The target is the N-terminal half of MaoC dehydratase from Sulfobacillus.

Target sequence: MEWTEDLIGRCSSPKMYHIDRDTLKQFSRSLELTYPPYFDPEAARSEGYRDIIAPPTFAFTLTAGDIPGLELPDAGIIHGEQQFEYALPLTAGDEVHVVACIDNLKKRGLTVFLTLKTIAHNSQNEMVFVSRSLFIITLDKESAL

Starting minibinder: MEAIIILKRPGKPEKEVRIYFDDDDYSSSFSDLLKKLRKYIDELREAVKDGGHLVIRFRRSRR

The two are predicted to dock like this:
């Protein structure tokens, strides 16, 4: 593949997730969390939520699909930074679609700085979270062509 | 590997947390990252409610 700024703006197809109680409870148990709204719908409703909630770190599991024309190498890639900006809590019963886009790409010699922006929306098309991933990629000369 | 976690909230001092991993490969340590973040989950939840956000920077550790 050619690492050019023409790739900026390319996006994955939406990847759909249905957020169910069992998935949220298993995630929270694996992290040994104890806050009752992660497990008990009545506790969640008393806090103003519709159903049990996802912990903020659950967003890490909601990955996007592939971006056309982008192949990340198996080696020479450093995950330099990850940001999450949260807008709405996730609750059981939510449907979320996730899209990743190439937000920026800069090549300096054999080094590429790639930023992916991932956006999650609910079924009402409201933003749930935005994340940004910075990758630093070292190319060999054959890949740089 | 080191993860530097920064909780940013409008109008409040940033909170910075450092987490160290044995492996230099981020992908093999992802579940460990999630488990180590559990100590801060209440603070993360409260920061999210106030319009804050989470930044995680990864660095190769020199132990």
């Amino acid at each position: 593949m050619e690492w050019t700024e023409d790739l900026i703006g390319r996006c994955s197809s939406p990847k759909m997730y249905h957020i169910d109680r069992d998935t949220l409870k298993q995630f929270s148990r694996s992290l040994e969390l104890t806050y009752p709204p992660y497990f008990d719908p009545e506790a969640a409703r008393s806090e103003g939520y519709r159903d049990i909630i996802a912990p903020p770190t659950f967003a890490f599991t909601l990955t996007a699909g592939d971006i056309p024309g982008l192949e990340l190498p198996d080696a020479g890639i450093i995950h330099g930074e990850q940001q999450f900006e949260y807008a709405l809590p996730l609750t059981a019963g939510d449907e979320v679609h996730v899209v990743a886009c190439i937000d920026n790409l800069k090549k300096r010699g054999l080094t590429v700085f790639l930023t992916l922006k991932t956006i999650a929306h609910n079924s009402q098309n409201e933003m749930v979270f935005v994340s940004r991933s910075l990758f630093i990629i070292t190319l060999d000369k054959e890949s740089a062509l | 590997m080191e993860a530097i976690i920064i909780l940013k909230r409008p109008g409040k001092p940033e909170k910075e947390v450092r987490i160290y991993f044995d492996d230099d490969d981020y992908s093999s340590s992802f579940s460990d990252l999630l488990k180590k973040l559990r100590k801060y989950i209440d603070e993360l939840r409260e920061a999210v409610k106030d319009g804050g956000h989470l930044v995680i920077r990864f660095r190769r550790s020199r132990r």

All structures and binding outcomes here are computed predictions, and none has been tested by experiment.

The first variant, I56→Q in the binder's third strand, is computed to be unfavorable. In the parent, I56 rests against target F60 while its backbone hydrogen-bonds to target Q82. With glutamine, the binder cannot be placed reliably, so there are no new contacts to compare. A polar amide probably makes a poor partner for the nonpolar ring of F60. Only favorable mutations pass into the parent, so I56 stays.

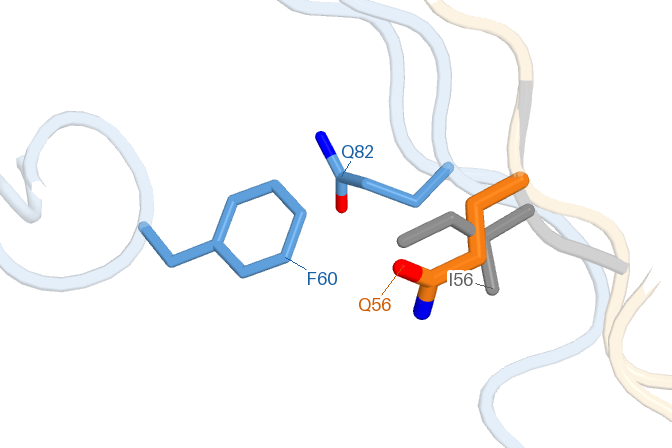
I56→Q beside target F60 and Q82, with the old side chain gray, the new one orange and target residues blue. These views use one predicted model apiece and draw its polar contacts as dashes; the text follows the consensus of the predictions, so the two can differ.

L54→H, in the same strand, is computed to be neutral. Leucine touches target F60 and forms a backbone hydrogen bond with target F84, whereas histidine both touches and backbone-bonds to target Y86. Elsewhere, binder R38, I41 and K49 gain contacts with target L33, Y38 and E47, respectively, while binder V48 leaves target P56 and binder F58 loses its bond to target G80. The gains and losses may cancel, and L54 remains.

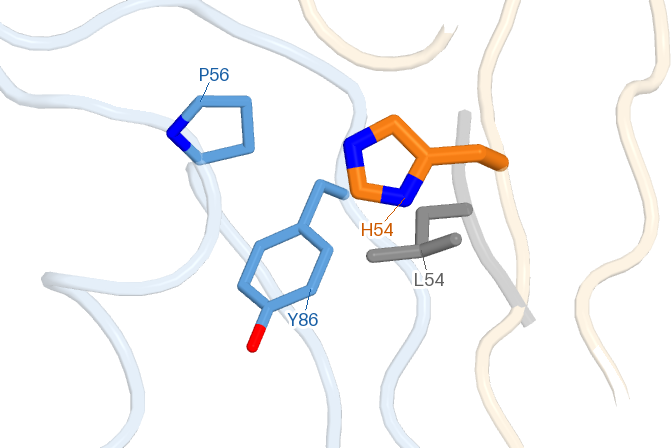
L54→H near target P56 and Y86, with the old binder laid onto the new pose.

In the binder's helix, R45→K makes no appreciable difference to the prediction. Arginine lies against target Y35 and hydrogen-bonds to target Y38. Lysine keeps the Y35 contact without the hydrogen bond, and binder I41 now reaches Y38. One long, positively charged side chain seems able to stand in for the other. The parent keeps R45.

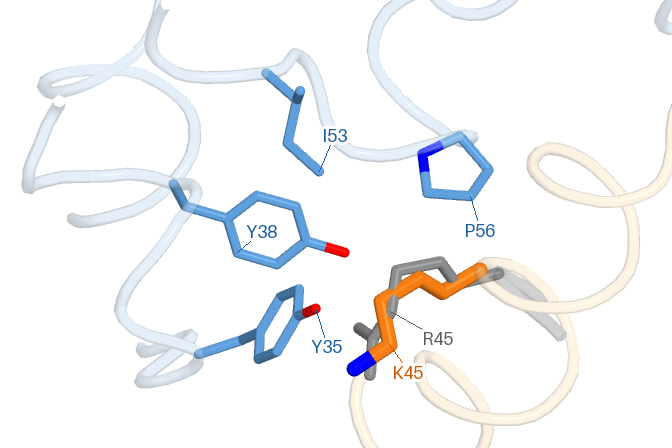
R45→K among target Y35, Y38, I53 and P56.

Reversing the charge with R45→E is computed to be unfavorable. Where arginine meets target Y35 and Y38, the glutamate variant yields no dependable bound structure. Given that lysine is tolerated, a preference for positive charge is plausible, although there are no new contacts to confirm it. The mutation is dropped.

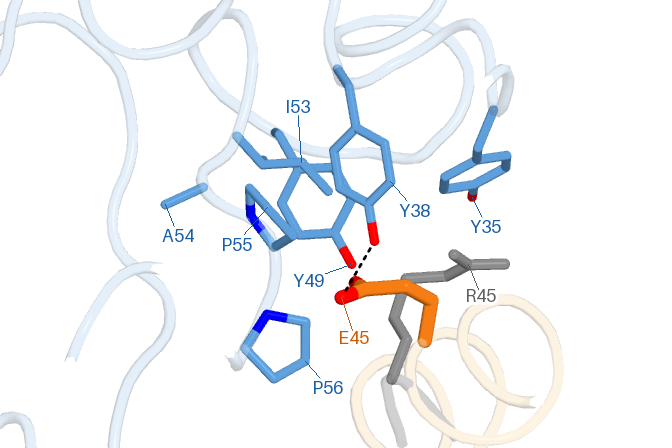
R45→E with nearby target residues, including Y35, Y38, Y49 and P56.

H53→T, in the third strand, is computed to be favorable. Histidine contacts target E85, and threonine holds that contact while also reaching target Q83 on the same face of the target strand. Threonine branches at its β-carbon, a shape that suits an extended backbone, so it may steady the strand pairing as well. This variant becomes the parent.

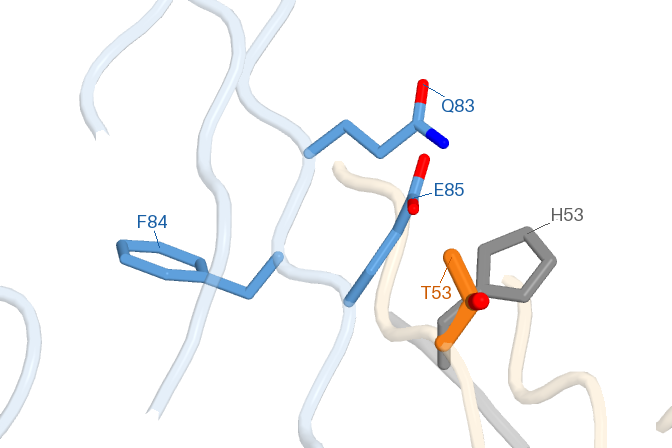
H53→T alongside target Q83, F84 and E85.

Farther along that strand, the prediction for F58→I is unfavorable. The phenylalanine covers target H79 and G80, and its backbone hydrogen-bonds to G80. Isoleucine preserves the bond but gives up the packing. Because glycine has no side chain, it leaves a shallow surface that a flat ring can probably cover better than a branched aliphatic group. F58 is retained.

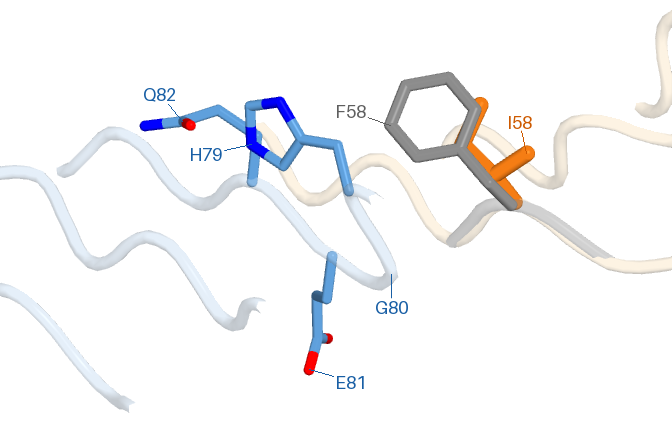
F58→I opposite target H79, G80, E81 and Q82.

The variant F58→L is also computed to be unfavorable. The backbone bond to target G80 again survives while this position's packing against H79 and G80 disappears. Added contacts from binder Y26 to target H79 and from binder R38 to target L31 do not compensate. Leucine is not β-branched, so the missing ring is the likelier explanation for both results. The parent is unchanged.

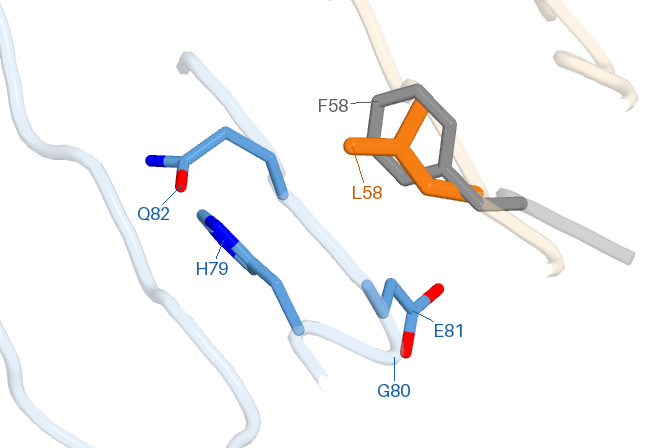
F58→L beside the target strand from H79 to Q82.

Lengthening a helix side chain with V48→L comes out as unfavorable in the computation. Valine sits among target P56, Y86 and P89. Leucine keeps P56 and Y86 but loses P89, and the variant falls behind even though binder Y26 gains packing and a hydrogen bond with target H79. The compact valine appears to fit better between these rings, and it stays.

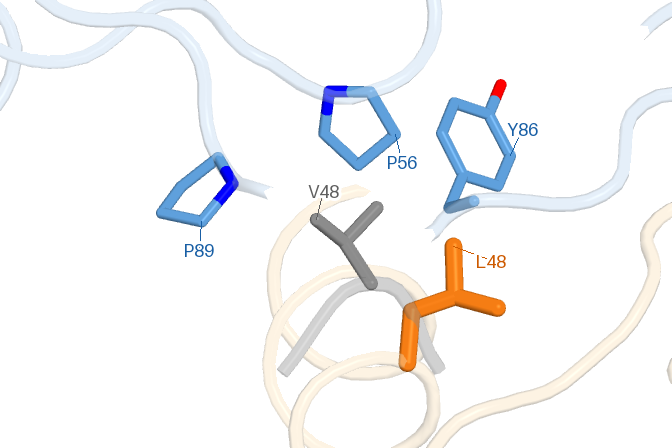
V48→L among target P56, Y86 and P89.

L37→V, also in the helix, is computed to be unfavorable. Leucine reaches target T57, while valine makes no consistent contact with the target. Binder K35 picks up target L31, which is not enough to offset the change. Shorter reach is a likely cause, and valine's lower helix propensity may add to it. L37 is kept.

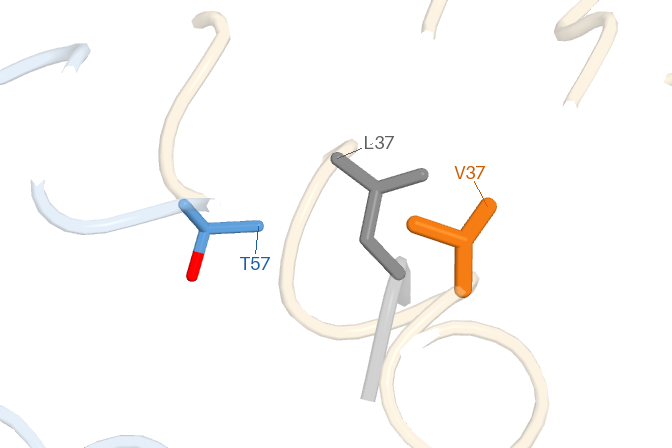
L37→V near target T57.

For G51→F, in the loop leading into the third strand, the computed effect is unfavorable. Glycine only grazes target Y86. Phenylalanine finds target A87, but binder I41 loses target P56 and binder R45 loses its hydrogen bond to target Y38. Glycine permits backbone angles that other residues resist, so replacing it may strain the loop and shift the helix. The mutation is set aside.

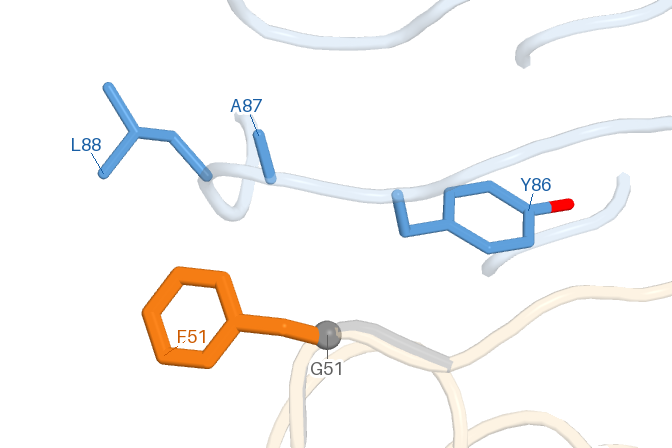
G51→F next to target Y86, A87 and L88.

The helix mutation A47→I is computed to be favorable. Alanine has no lasting contact with the target, whereas isoleucine leans against target Y86. The larger nonpolar side chain presumably fills a gap beside a tyrosine that binder V48 already touches. I47 joins T53 in the parent.

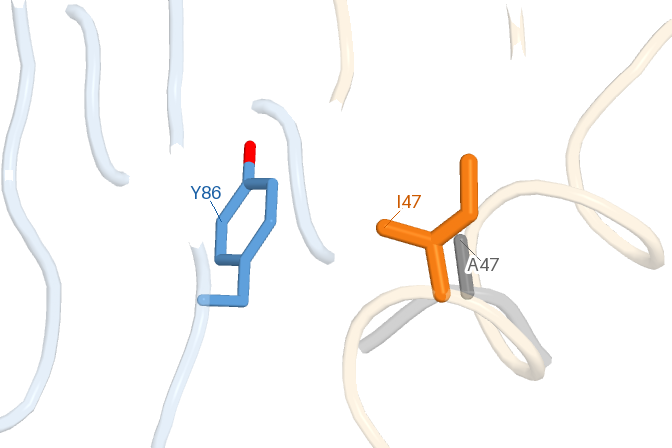
A47→I beside target Y86.

Repeated in this new parent, F58→L is again computed to be unfavorable. Here phenylalanine spans target H79, G80 and E81, and leucine is left with only the backbone hydrogen bond to G80. The apparent value of the aromatic ring persists with I47 present, so F58 stays.

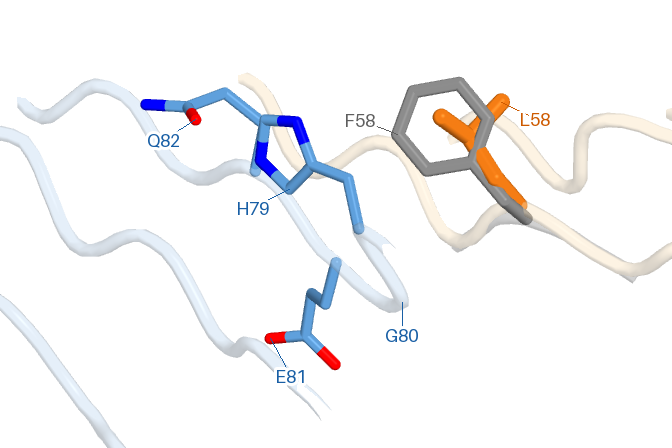
F58→L in the I47 parent, with target H79, G80, E81 and Q82.

At the binder's C-terminus, R63→K leaves the prediction essentially unchanged. Neither arginine nor lysine engages the target consistently, and a swap that conserves charge outside the interface would be expected to matter little. The parent retains R63.

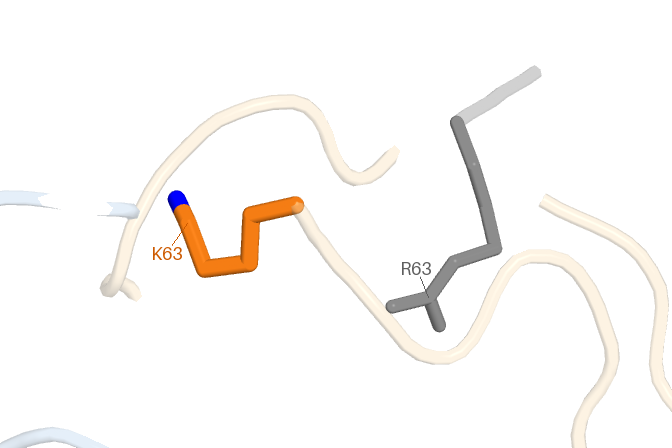
R63→K, with the old binder laid onto the new pose and no target residue close enough to draw.

Back in the third strand, L54→I is computed to be unfavorable. In the current parent, leucine nestles against target F84 and shares a backbone hydrogen bond with it. Isoleucine keeps the bond but contacts target Y86 instead, and binder F58 stops packing against target G80. Moving the branch closer to the backbone may alter how the strand sits along its length. L54 remains.

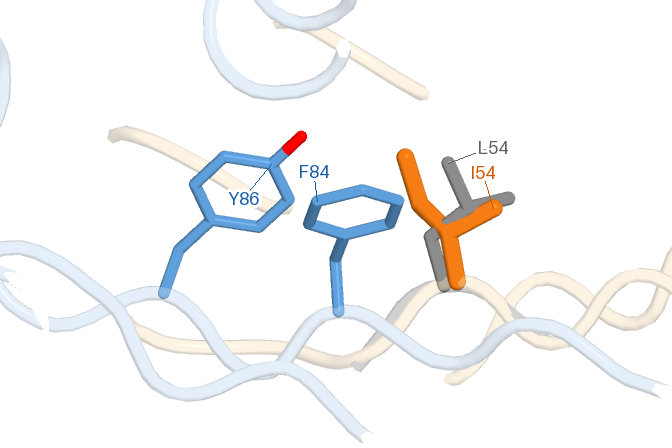
L54→I with target F84 and Y86.

Shortening a helix residue with R45→S has an unfavorable computed effect. In this parent, arginine touches only target Y35. Serine keeps that contact and adds a hydrogen bond to target Y38, which binder I41 now touches too, so the contacts do not explain the result. Taken with the lysine and glutamate variants, it suggests a preference for a long, positive side chain. R45 is kept.

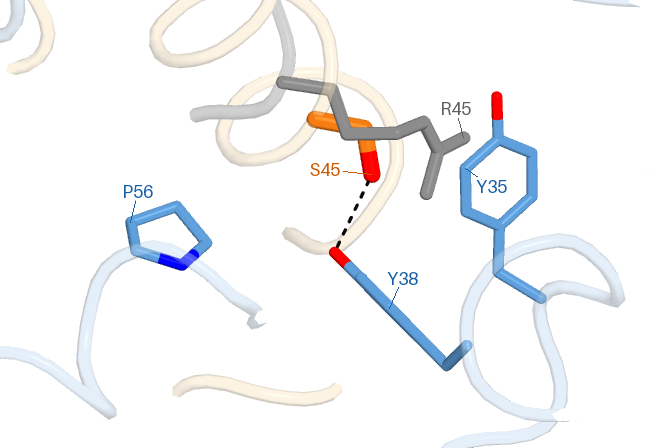
R45→S near target Y35, Y38 and P56.

One helical turn away, I41→E is computed to be favorable. Isoleucine contacts only target L33 in this parent. Glutamate maintains that contact and both packs against and hydrogen-bonds to target Y38. The site seems to suit a mixed side chain, with methylene groups to lie along the leucine and a carboxylate to accept a bond from the tyrosine hydroxyl. E41 is carried forward with T53 and I47.

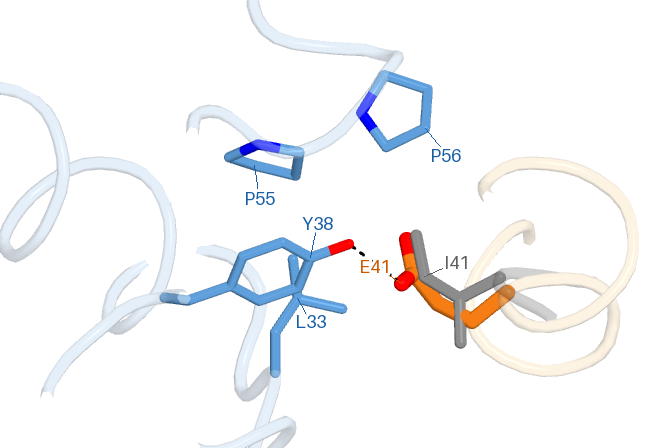
I41→E among target L33, Y38, P55 and P56.

L44→V, on the same face of the helix, is computed to be unfavorable. Both side chains touch target P56, so no change of partner accounts for the difference. The smaller valine may cover the proline less fully or support the helix less well. L44 stays.

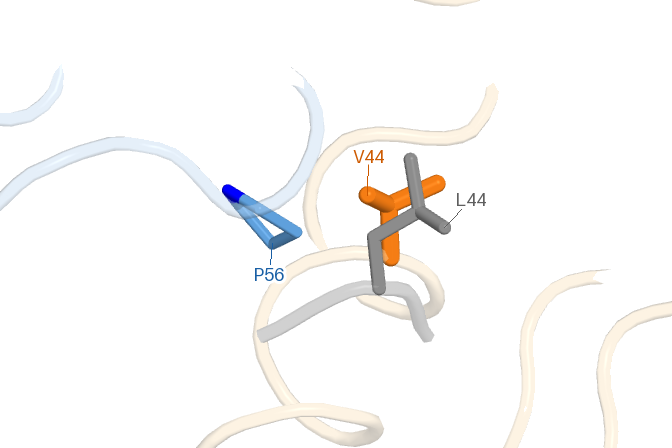
L44→V against target P56.

The best design carries I41→E, A47→I and H53→T. Its interface is modelled with confidence and is predicted to be far better than that of the starting design.

Final sequence: MEAIIILKRPGKPEKEVRIYFDDDDYSSSFSDLLKKLRKYEDELREIVKDGGTLVIRFRRSRR

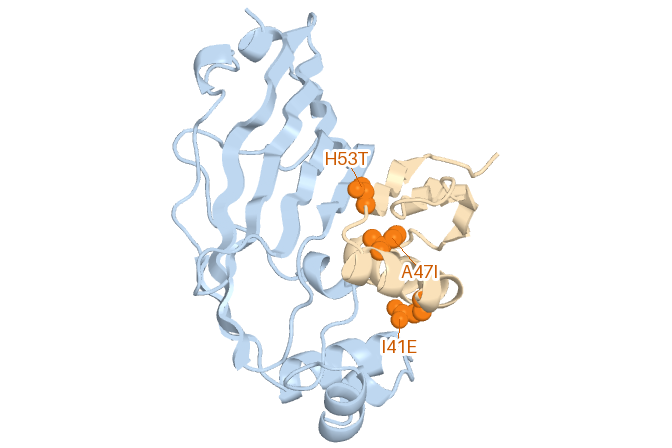
The final complex, with the target pale blue, the binder pale orange and the side chains that differ from the start as orange spheres.

The predictions favor a binder that pairs a strand with target residues H79 to Y86 and lays a helix over the neighboring surface. Binder G52, L54, I56 and F58 supply backbone hydrogen bonds to target Y86, F84, Q82 and G80, respectively. Along this binder strand, the preferred side chains are threonine at 53, leucine over isoleucine at 54 (where histidine is tolerated), a nonpolar residue at 56 for target F60, and an aromatic ring at 58.

In the binder helix, the predictions favor glutamate at 41 for target Y38, leucine at 44 for target P56, a long basic residue at 45 beside target Y35, and isoleucine at 47 with valine at 48 around target Y86. Binder F30 and L34 also cover target F60, while salt bridges link binder K35 and R38 to target E32 and binder R57 to target E81, though no variant tests these positions.

The binder changes to avoid, as computed, are removing the ring at 58, placing a polar amide at 56, shortening L37 or L44 to valine, enlarging V48 to leucine or G51 to phenylalanine, and putting glutamate or serine at 45.